Q: The target is a cupin type-2 domain-containing protein from Clostridia: MSGIRIDCRESSPVGLDGGNREVRVILDVESHPEAAVSLGRYQFKPLVTGPRHRHEVETEVYYCLEGSGTVVVGETVHHMTPGVTVCIPPKNDHQTTSGEAGFVFLAFFSPPIKF

The starting nanobody, numbered sequentially along its chain, is: QVQLQESGGGLVQAGGSLTLSCAVSGLTSSDFAMGWFRQAPGKEREFVAAIIWDIGATYYTDSVKGRFTISRDNAKNTVFLQMNSLKPEDTAVYYCAAQRLKGGTFILTAGGDYYWGQGTQVTVSS

Backbone model:
């Protein structure tokens, strides 16, 4: 096995919330079912709030690439700027909001999901 | 020291609008969140809205989404709450609040380590 090279710039973004958010899938259960993780690149327009939700079994990890934003986990708000990581354990309600500069981040899941 | 002064409260008919203002002094960095809370008679102080000062990200309790807008003016060190489509159940004392981000985090609910204003009464008549 020589590894798998993926350039998400070659994948089509999936628009969410009428185009206010988008995701580029890097790894998921459909594209690479043998991988132990899923990975997506999210991009939010400025001052956009995503849906409140939770994952019953998956750990979700955010890593900020560009801009800024927050993720609320339960009652705690985590401010994110480039390089900041937030780990969201299973069964925790969370919701993501972008700042005025927009927000680009990676989202990792283990066990893997389908985006 | 951090001081918060609310203004703009008053009596308004249902369906009407009000703008609350909060003048902020004593904060020396942009590493804080501002918020509005309210307390109706016999009830606990509840979260209404918050804004992260430096990035402008906002939060609202469900009952005010689409009706209330929190904003800030960096030049005047002032936070605002625009309240539209007011209902009698919005009647409360409204408090401006500030919380320093600790390690990049803050607590959204009233249990967080907030500085509090003295409050301004909003009364919505039917």
């Amino acid at each position: 096995m020589s590894g798998i090279r993926i350039d998400c710039r070659e994948s089509s973004p999936v628009g969410l919330d009428g185009g206010n958010r988008e995701v580029r899938v890097i790894l998921d259960v459909e594209s690479h079912p043998e991988a132990a993780v899923s990975l997506g690149r999210y991009q939010f327009k400025p001052l956009v709030t995503g849906p409140r939700h939770r994952h019953e079994v998956e750990t979700e990890v955010y890593y900020c690439l560009e801009g800024s934003g927050t993720v609320v986990v339960g009652e705690t708000v985590h401010h994110m700027t480039p390089g900041v990581t937030v780990c969201i354990p299973p069964k925790n309600d969370h919701q993501t909001t972008s700042g005025e500069a927009g927000f680009v981040f990676l989202a990792f899941f283990s066990p893997p999901i389908k985006f | 020291q951090v001081q918060l002064q609310e203004s703009g409260g008053g009596l308004v008919q249902a369906g009407g609008s009000l703008t609350l203002s909060c003048a902020v002094s004593g904060l020396t960095s942009s590493d804080f969140a501002m918020g509005w809370f309210r307390q109706a008679p016999g009830k606990e102080r509840e979260f209404v809205a918050a804004i992260i000062w430096d990035i402008g990200a906002t939060y609202y309790t469900d009952s005010v989404k689409g009706r209330f807008t929190i904003s800030r003016d960096n030049a005047k060190n002032t936070v605002f709450l625009q309240m539209n489509s007011l209902k009698p159940e919005d009647t409360a004392v409204y408090y401006c609040a500030a919380q320093r981000l600790k390690g990049g985090t803050f607590i959204l609910t009233a249990g967080g380590d907030y500085y509090w204003g003295q409050g301004t009464q909003v009364t919505v008549s039917s």

A: Every structure and every shift in binding here is a computed prediction, unconfirmed by measurement.

Q: In the binder's CDR2, A57 rests against target T97. What does the swap A57->G do?

A: The candidate ranks far worse than the start, with no reliable binding pose. Glycine removes the methyl group and loosens the backbone, and either could unsettle the loop.

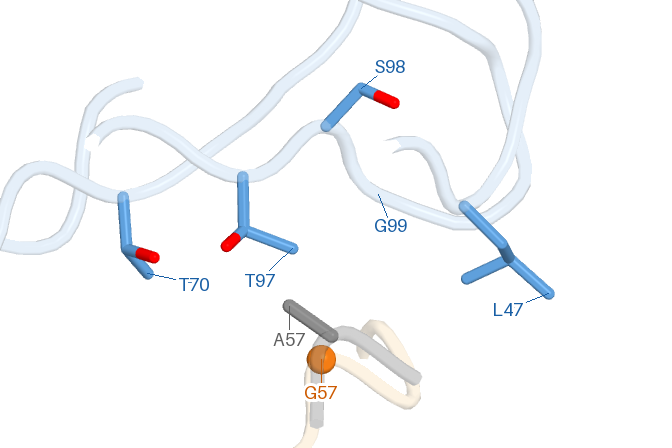
A57->G near target T70 and T97, with the old side chain gray, the new one orange and target residues blue. Throughout, dashed lines are the polar contacts of just the one model drawn; the discussion ignores those that don't recur across predictions.

Q: I107 in CDR3 lies against target T76. How does I107->N fare?

A: It ranks worse. Asparagine only grazes target E75 and T76, and binder T109 loses its hydrogen bond to E75. A polar amide probably covers the threonine less well than isoleucine.

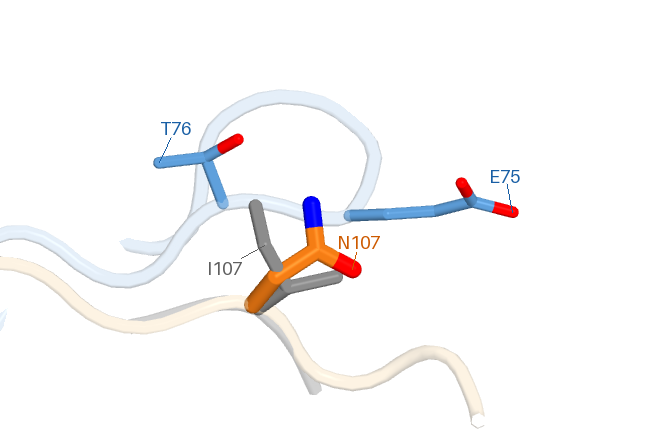
I107->N beside target E75 and T76.

Q: I55 in CDR2 contacts target S68, G69, H79 and G99, and hydrogen-bonds backbone to backbone with target E100. What about I55->L?

A: The modelled interface deteriorates sharply, leaving no dependable pose. Leucine is equally hydrophobic but branches farther from the backbone, so shape seems to matter here.

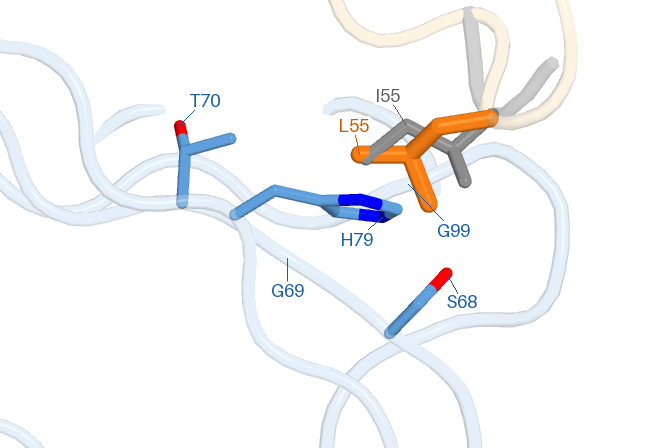
I55->L among target S68, G69, H79 and G99.

Q: G56 in CDR2 brushes target L47 and E100, while G104 in CDR3 has a backbone hydrogen bond with target H79. What if G56->N and G104->L come together?

A: The pair is far inferior by the score, and its placement is uncertain. Either site may need glycine's small size or flexibility, but the effects cannot be separated.

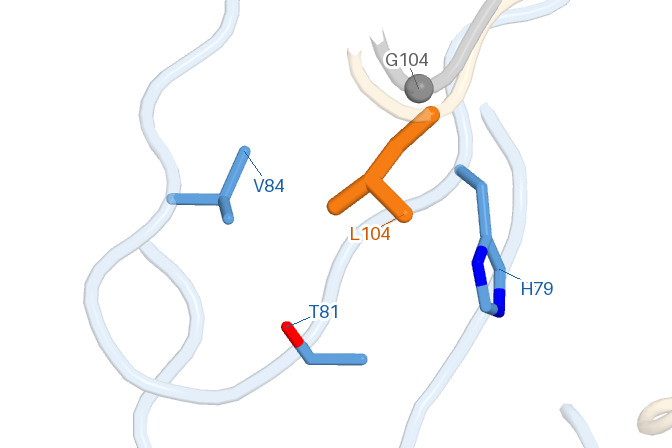
G104->L near target H79, T81 and V84.

Q: In CDR3, L101 touches target H79, and L108 meets target V77 and bonds through its backbone to target E75. How about L101->F with L108->D?

A: A much weaker binder is expected, with no trustworthy pose. Aspartate would bring negative charge near target E75 and remove hydrophobic contact, though the phenylalanine may also contribute.

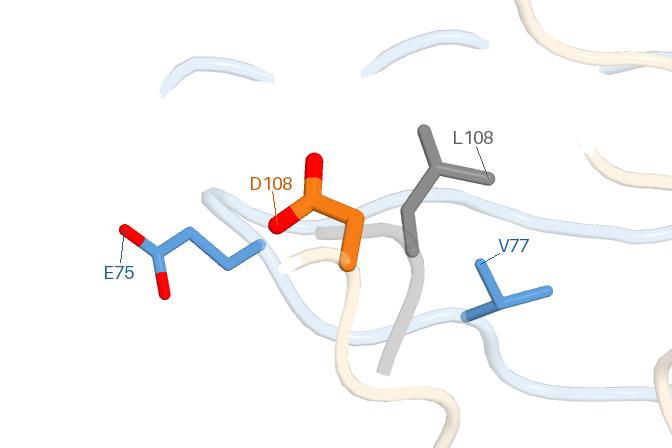
L108->D beside target E75 and V77.

Q: And L108->A alone, at that same contact with target V77 and E75?

A: It ranks far worse, with no convincing pose. Alanine can still form a backbone bond, which suggests that leucine's reach toward the valine matters.

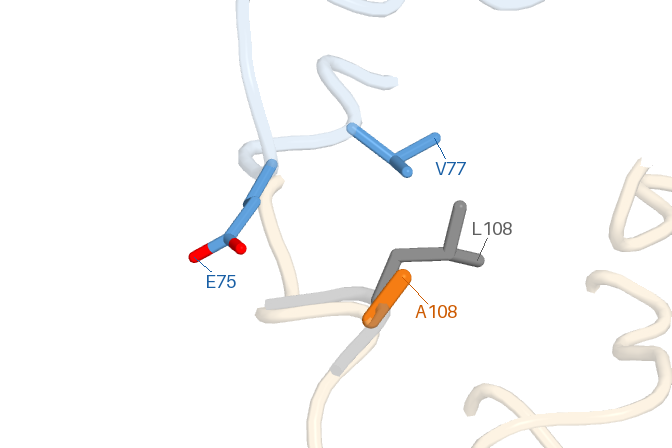
L108->A beside target E75 and V77.

Q: F106 in CDR3 lies against target V77 and shares a backbone hydrogen bond with it. What happens with F106->G?

A: The modelled interface deteriorates severely, and no clear pose emerges. Glycine removes the ring and may leave the backbone too mobile to pair with the target's strand.

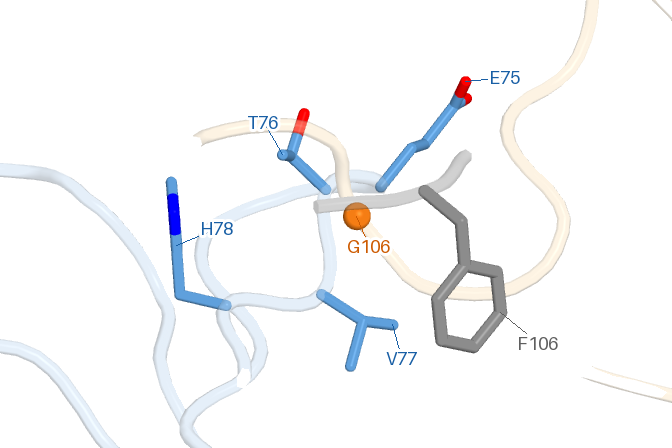
F106->G, laid onto the earlier design's pose, near target T76, V77 and H78.

Q: In CDR2, I52 touches target T70, while Y59 hydrogen-bonds to it and also contacts target V72, V77 and T97. What comes of I52->N plus Y59->S?

A: This candidate is far inferior by the score and cannot be placed reliably. Both swaps shed nonpolar surface, a plausible cause, although neither is isolated.

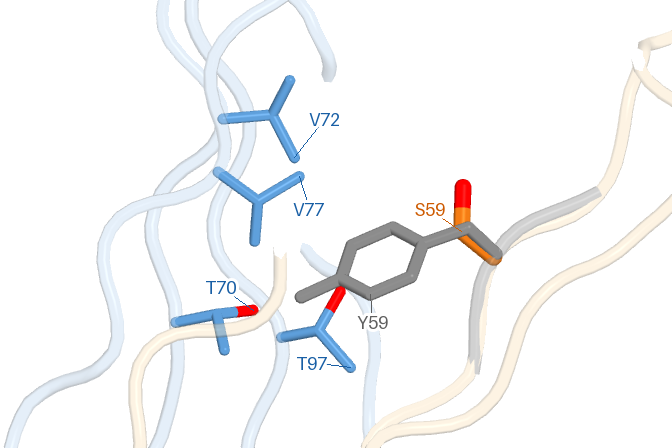
Y59->S, laid onto the earlier design's pose, near target T70, V72, V77 and T97.

Q: T58 in CDR2 skims target T49 and T97, and F106 sits against target V77. How do T58->Y and F106->N do together?

A: They rank far worse, without a credible pose. Losing the ring at 106 would match the glycine result, but the bulky tyrosine could also interfere.

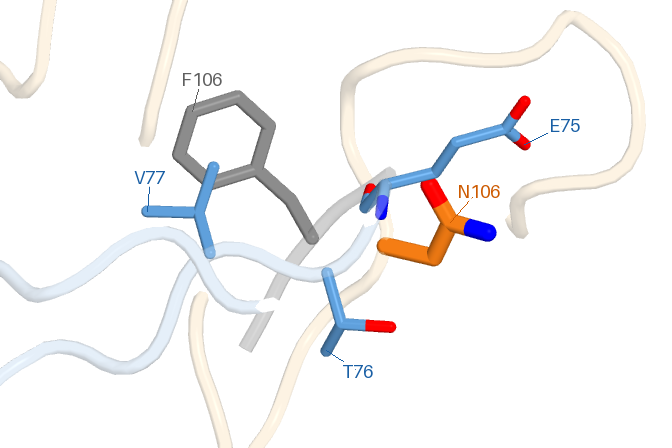
F106->N near target E75, T76 and V77.

Q: Y59 spans target T70, V72, V77 and T97, and G104 bonds to target H79. What about Y59->N with G104->I?

A: The prediction is a much weaker binder with an unresolved pose. Asparagine lacks tyrosine's broad ring, and isoleucine may strain the backbone at 104. Either could be responsible.

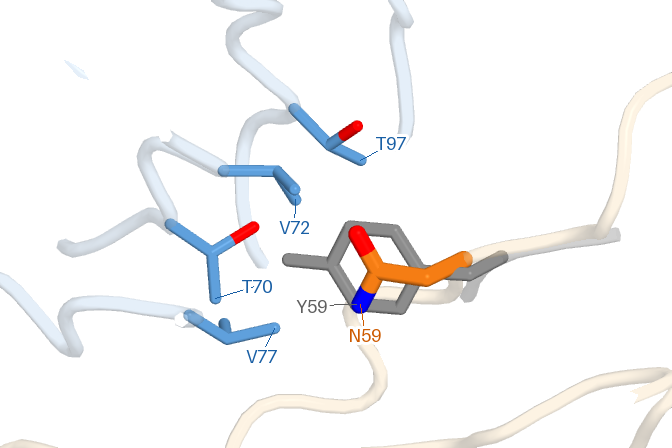
Y59->N near target T70, V72, V77 and T97.

Q: Back at L108, beside target V77 and E75, what does L108->F give?

A: It ranks far worse, again with no settled pose. Since smaller and larger replacements both fare badly, the site appears to suit leucine's size and shape.

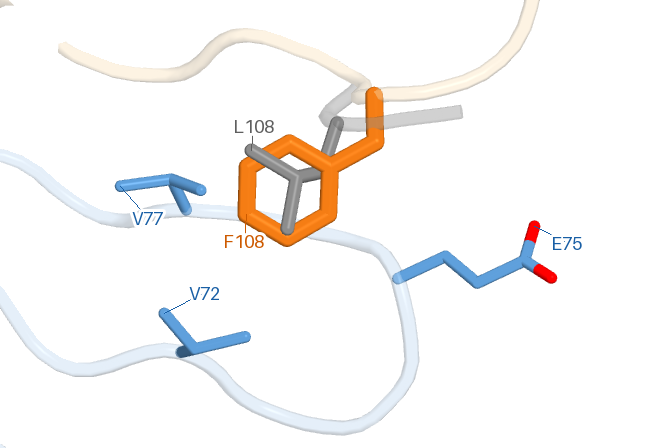
L108->F near target V72, E75 and V77.

Q: A57 touches target T97, and F106 touches target V77. What if they change together, A57->S and F106->W?

A: The ranking is essentially unchanged, so the start remains the running best. Serine still meets T97, while tryptophan keeps the V77 contact and backbone bond and reaches target H79. Binder T105 gains target T76, but I55 loses target G69 and its bond to target E100, and Y59 loses T97. Gains and losses may cancel.

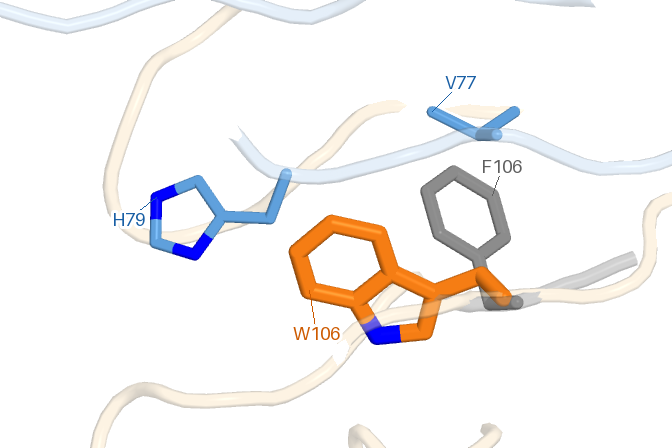
F106->W beside target V77 and H79.

Q: G111 in CDR3 has no lasting contact with the target. How does G111->R fare?

A: It ranks better and becomes the running best. Arginine lies against target E75 and forms a salt bridge with it. The long, positive side chain likely helps by reaching an acid that glycine cannot.

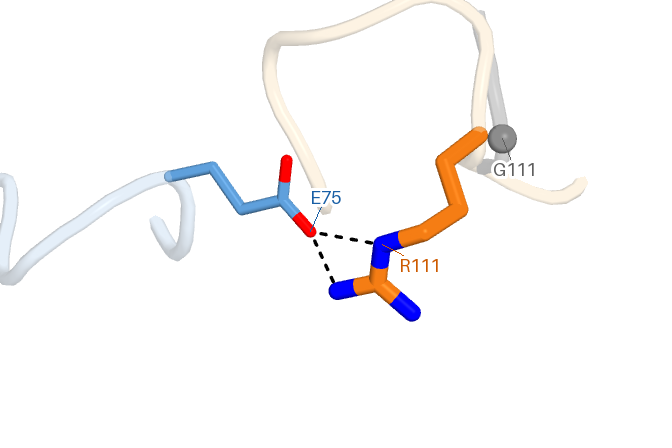
G111->R beside target E75.

Q: In that design, A57 only grazes target L47, T97, S98 and G99. What about A57->M?

A: It is inferior to the running best by the score. Methionine contacts target G69, T70, T97 and G99, and binder T105 gains a hydrogen bond to target H78. However, I55 loses target S68, G69 and G99, so the long side chain probably crowds its neighbor out.

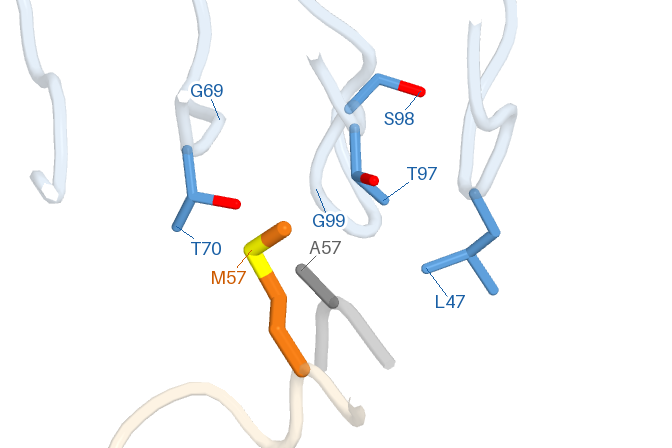
A57->M among target G69, T70, T97 and G99.

Q: I55 still contacts target S68, G69, H79 and G99, with its backbone bond to target E100. What does I55->P do?

A: The modelled interface deteriorates. Proline merely brushes target E100. Binder I52 gains target H79, but L101 loses it, and framework R72 loses its salt bridge to target E100. Proline lacks a backbone NH and isoleucine's shape, which may explain the shift.

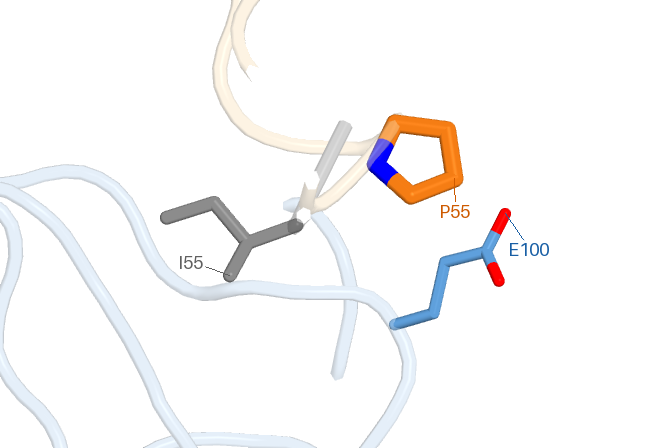
I55->P near target E100, with the old binder laid onto the new pose.

Q: And A57->V, where alanine lightly touches target L47, T97, S98 and G99?

A: A stronger binder is expected, and it becomes the running best, keeping R111. Valine settles against target T70 and T97. It seems to fill the space better than alanine without methionine's crowding.

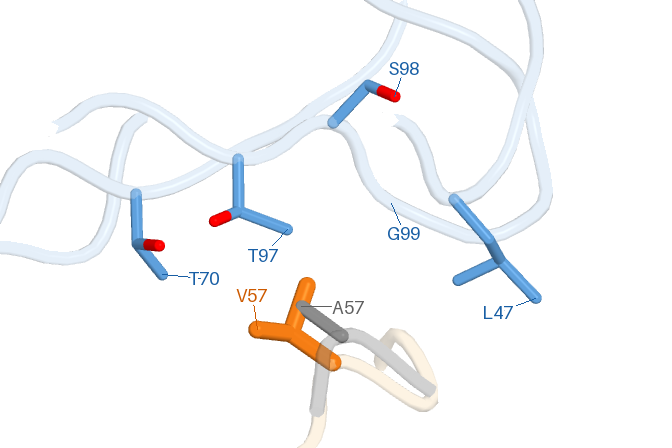
A57->V beside target T70 and T97.

Q: D31 in CDR1 skims target H79, and R100 in CDR3 has no steady partner. How do D31->I and R100->E fare together?

A: They rank far better and are carried forward. I31 rests against target H79, and binder D54 now touches and hydrogen-bonds to that histidine, while I55 leaves it. Binder T105 gains target T76, but L108 and T109 lose their hydrogen bonds to target E75. Closer packing around H79 may help. The binder's new E100 has no steady contact, yet its reversed charge could matter, so neither swap earns sole credit.

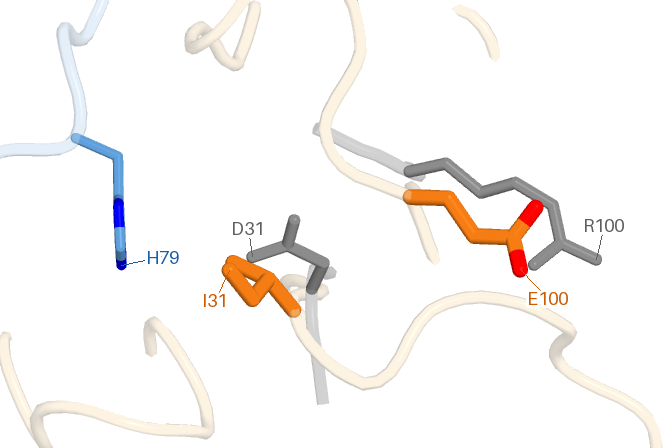
D31->I and R100->E, with target H79 shown.

Q: Which design is best overall?

A: That last candidate, carrying D31->I, A57->V, R100->E and G111->R, ranks far better than the start and has a confidently predicted interface: QVQLQESGGGLVQAGGSLTLSCAVSGLTSSIFAMGWFRQAPGKEREFVAAIIWDIGVTYYTDSVKGRFTISRDNAKNTVFLQMNSLKPEDTAVYYCAAQELKGGTFILTARGDYYWGQGTQVTVSS

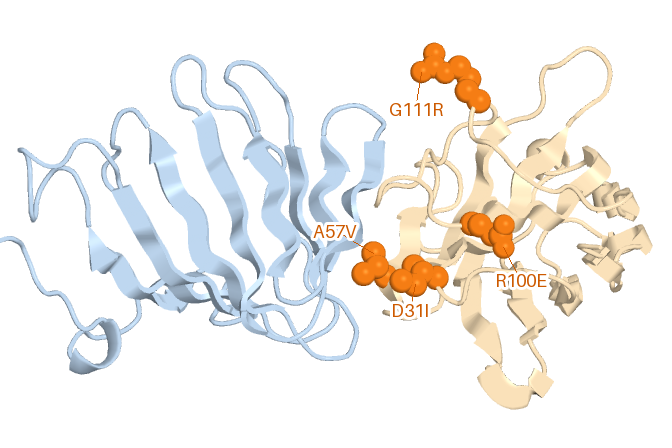
The final complex, with the target pale blue, the binder pale orange and side chains that differ from the start as orange spheres.

Q: What does this target want from a binder?

A: The predictions favor a CDR3 that follows the target's strand around V77, with backbone bonds from binder G104 to target H79 and from binder 106 to target V77. They favor an aromatic ring at 106, isoleucine at 107, leucine at 108 and arginine at 111 facing target E75.

In CDR2, they favor isoleucine at 55 against target S68 and G69, and compact valine at 57 against target T70 and T97. The best design also keeps Y59 across target T70, V72 and V77, holds target E100 with R72 and the I55 backbone, and surrounds target H79 with I31, D54, L101 and F106.

They argue against glycine or methionine at 57, leucine or proline at 55, stripping the ring from 106, asparagine at 107 and resizing L108. Shrinking Y59 and enlarging G104 also look risky, though those swaps appear only in pairs.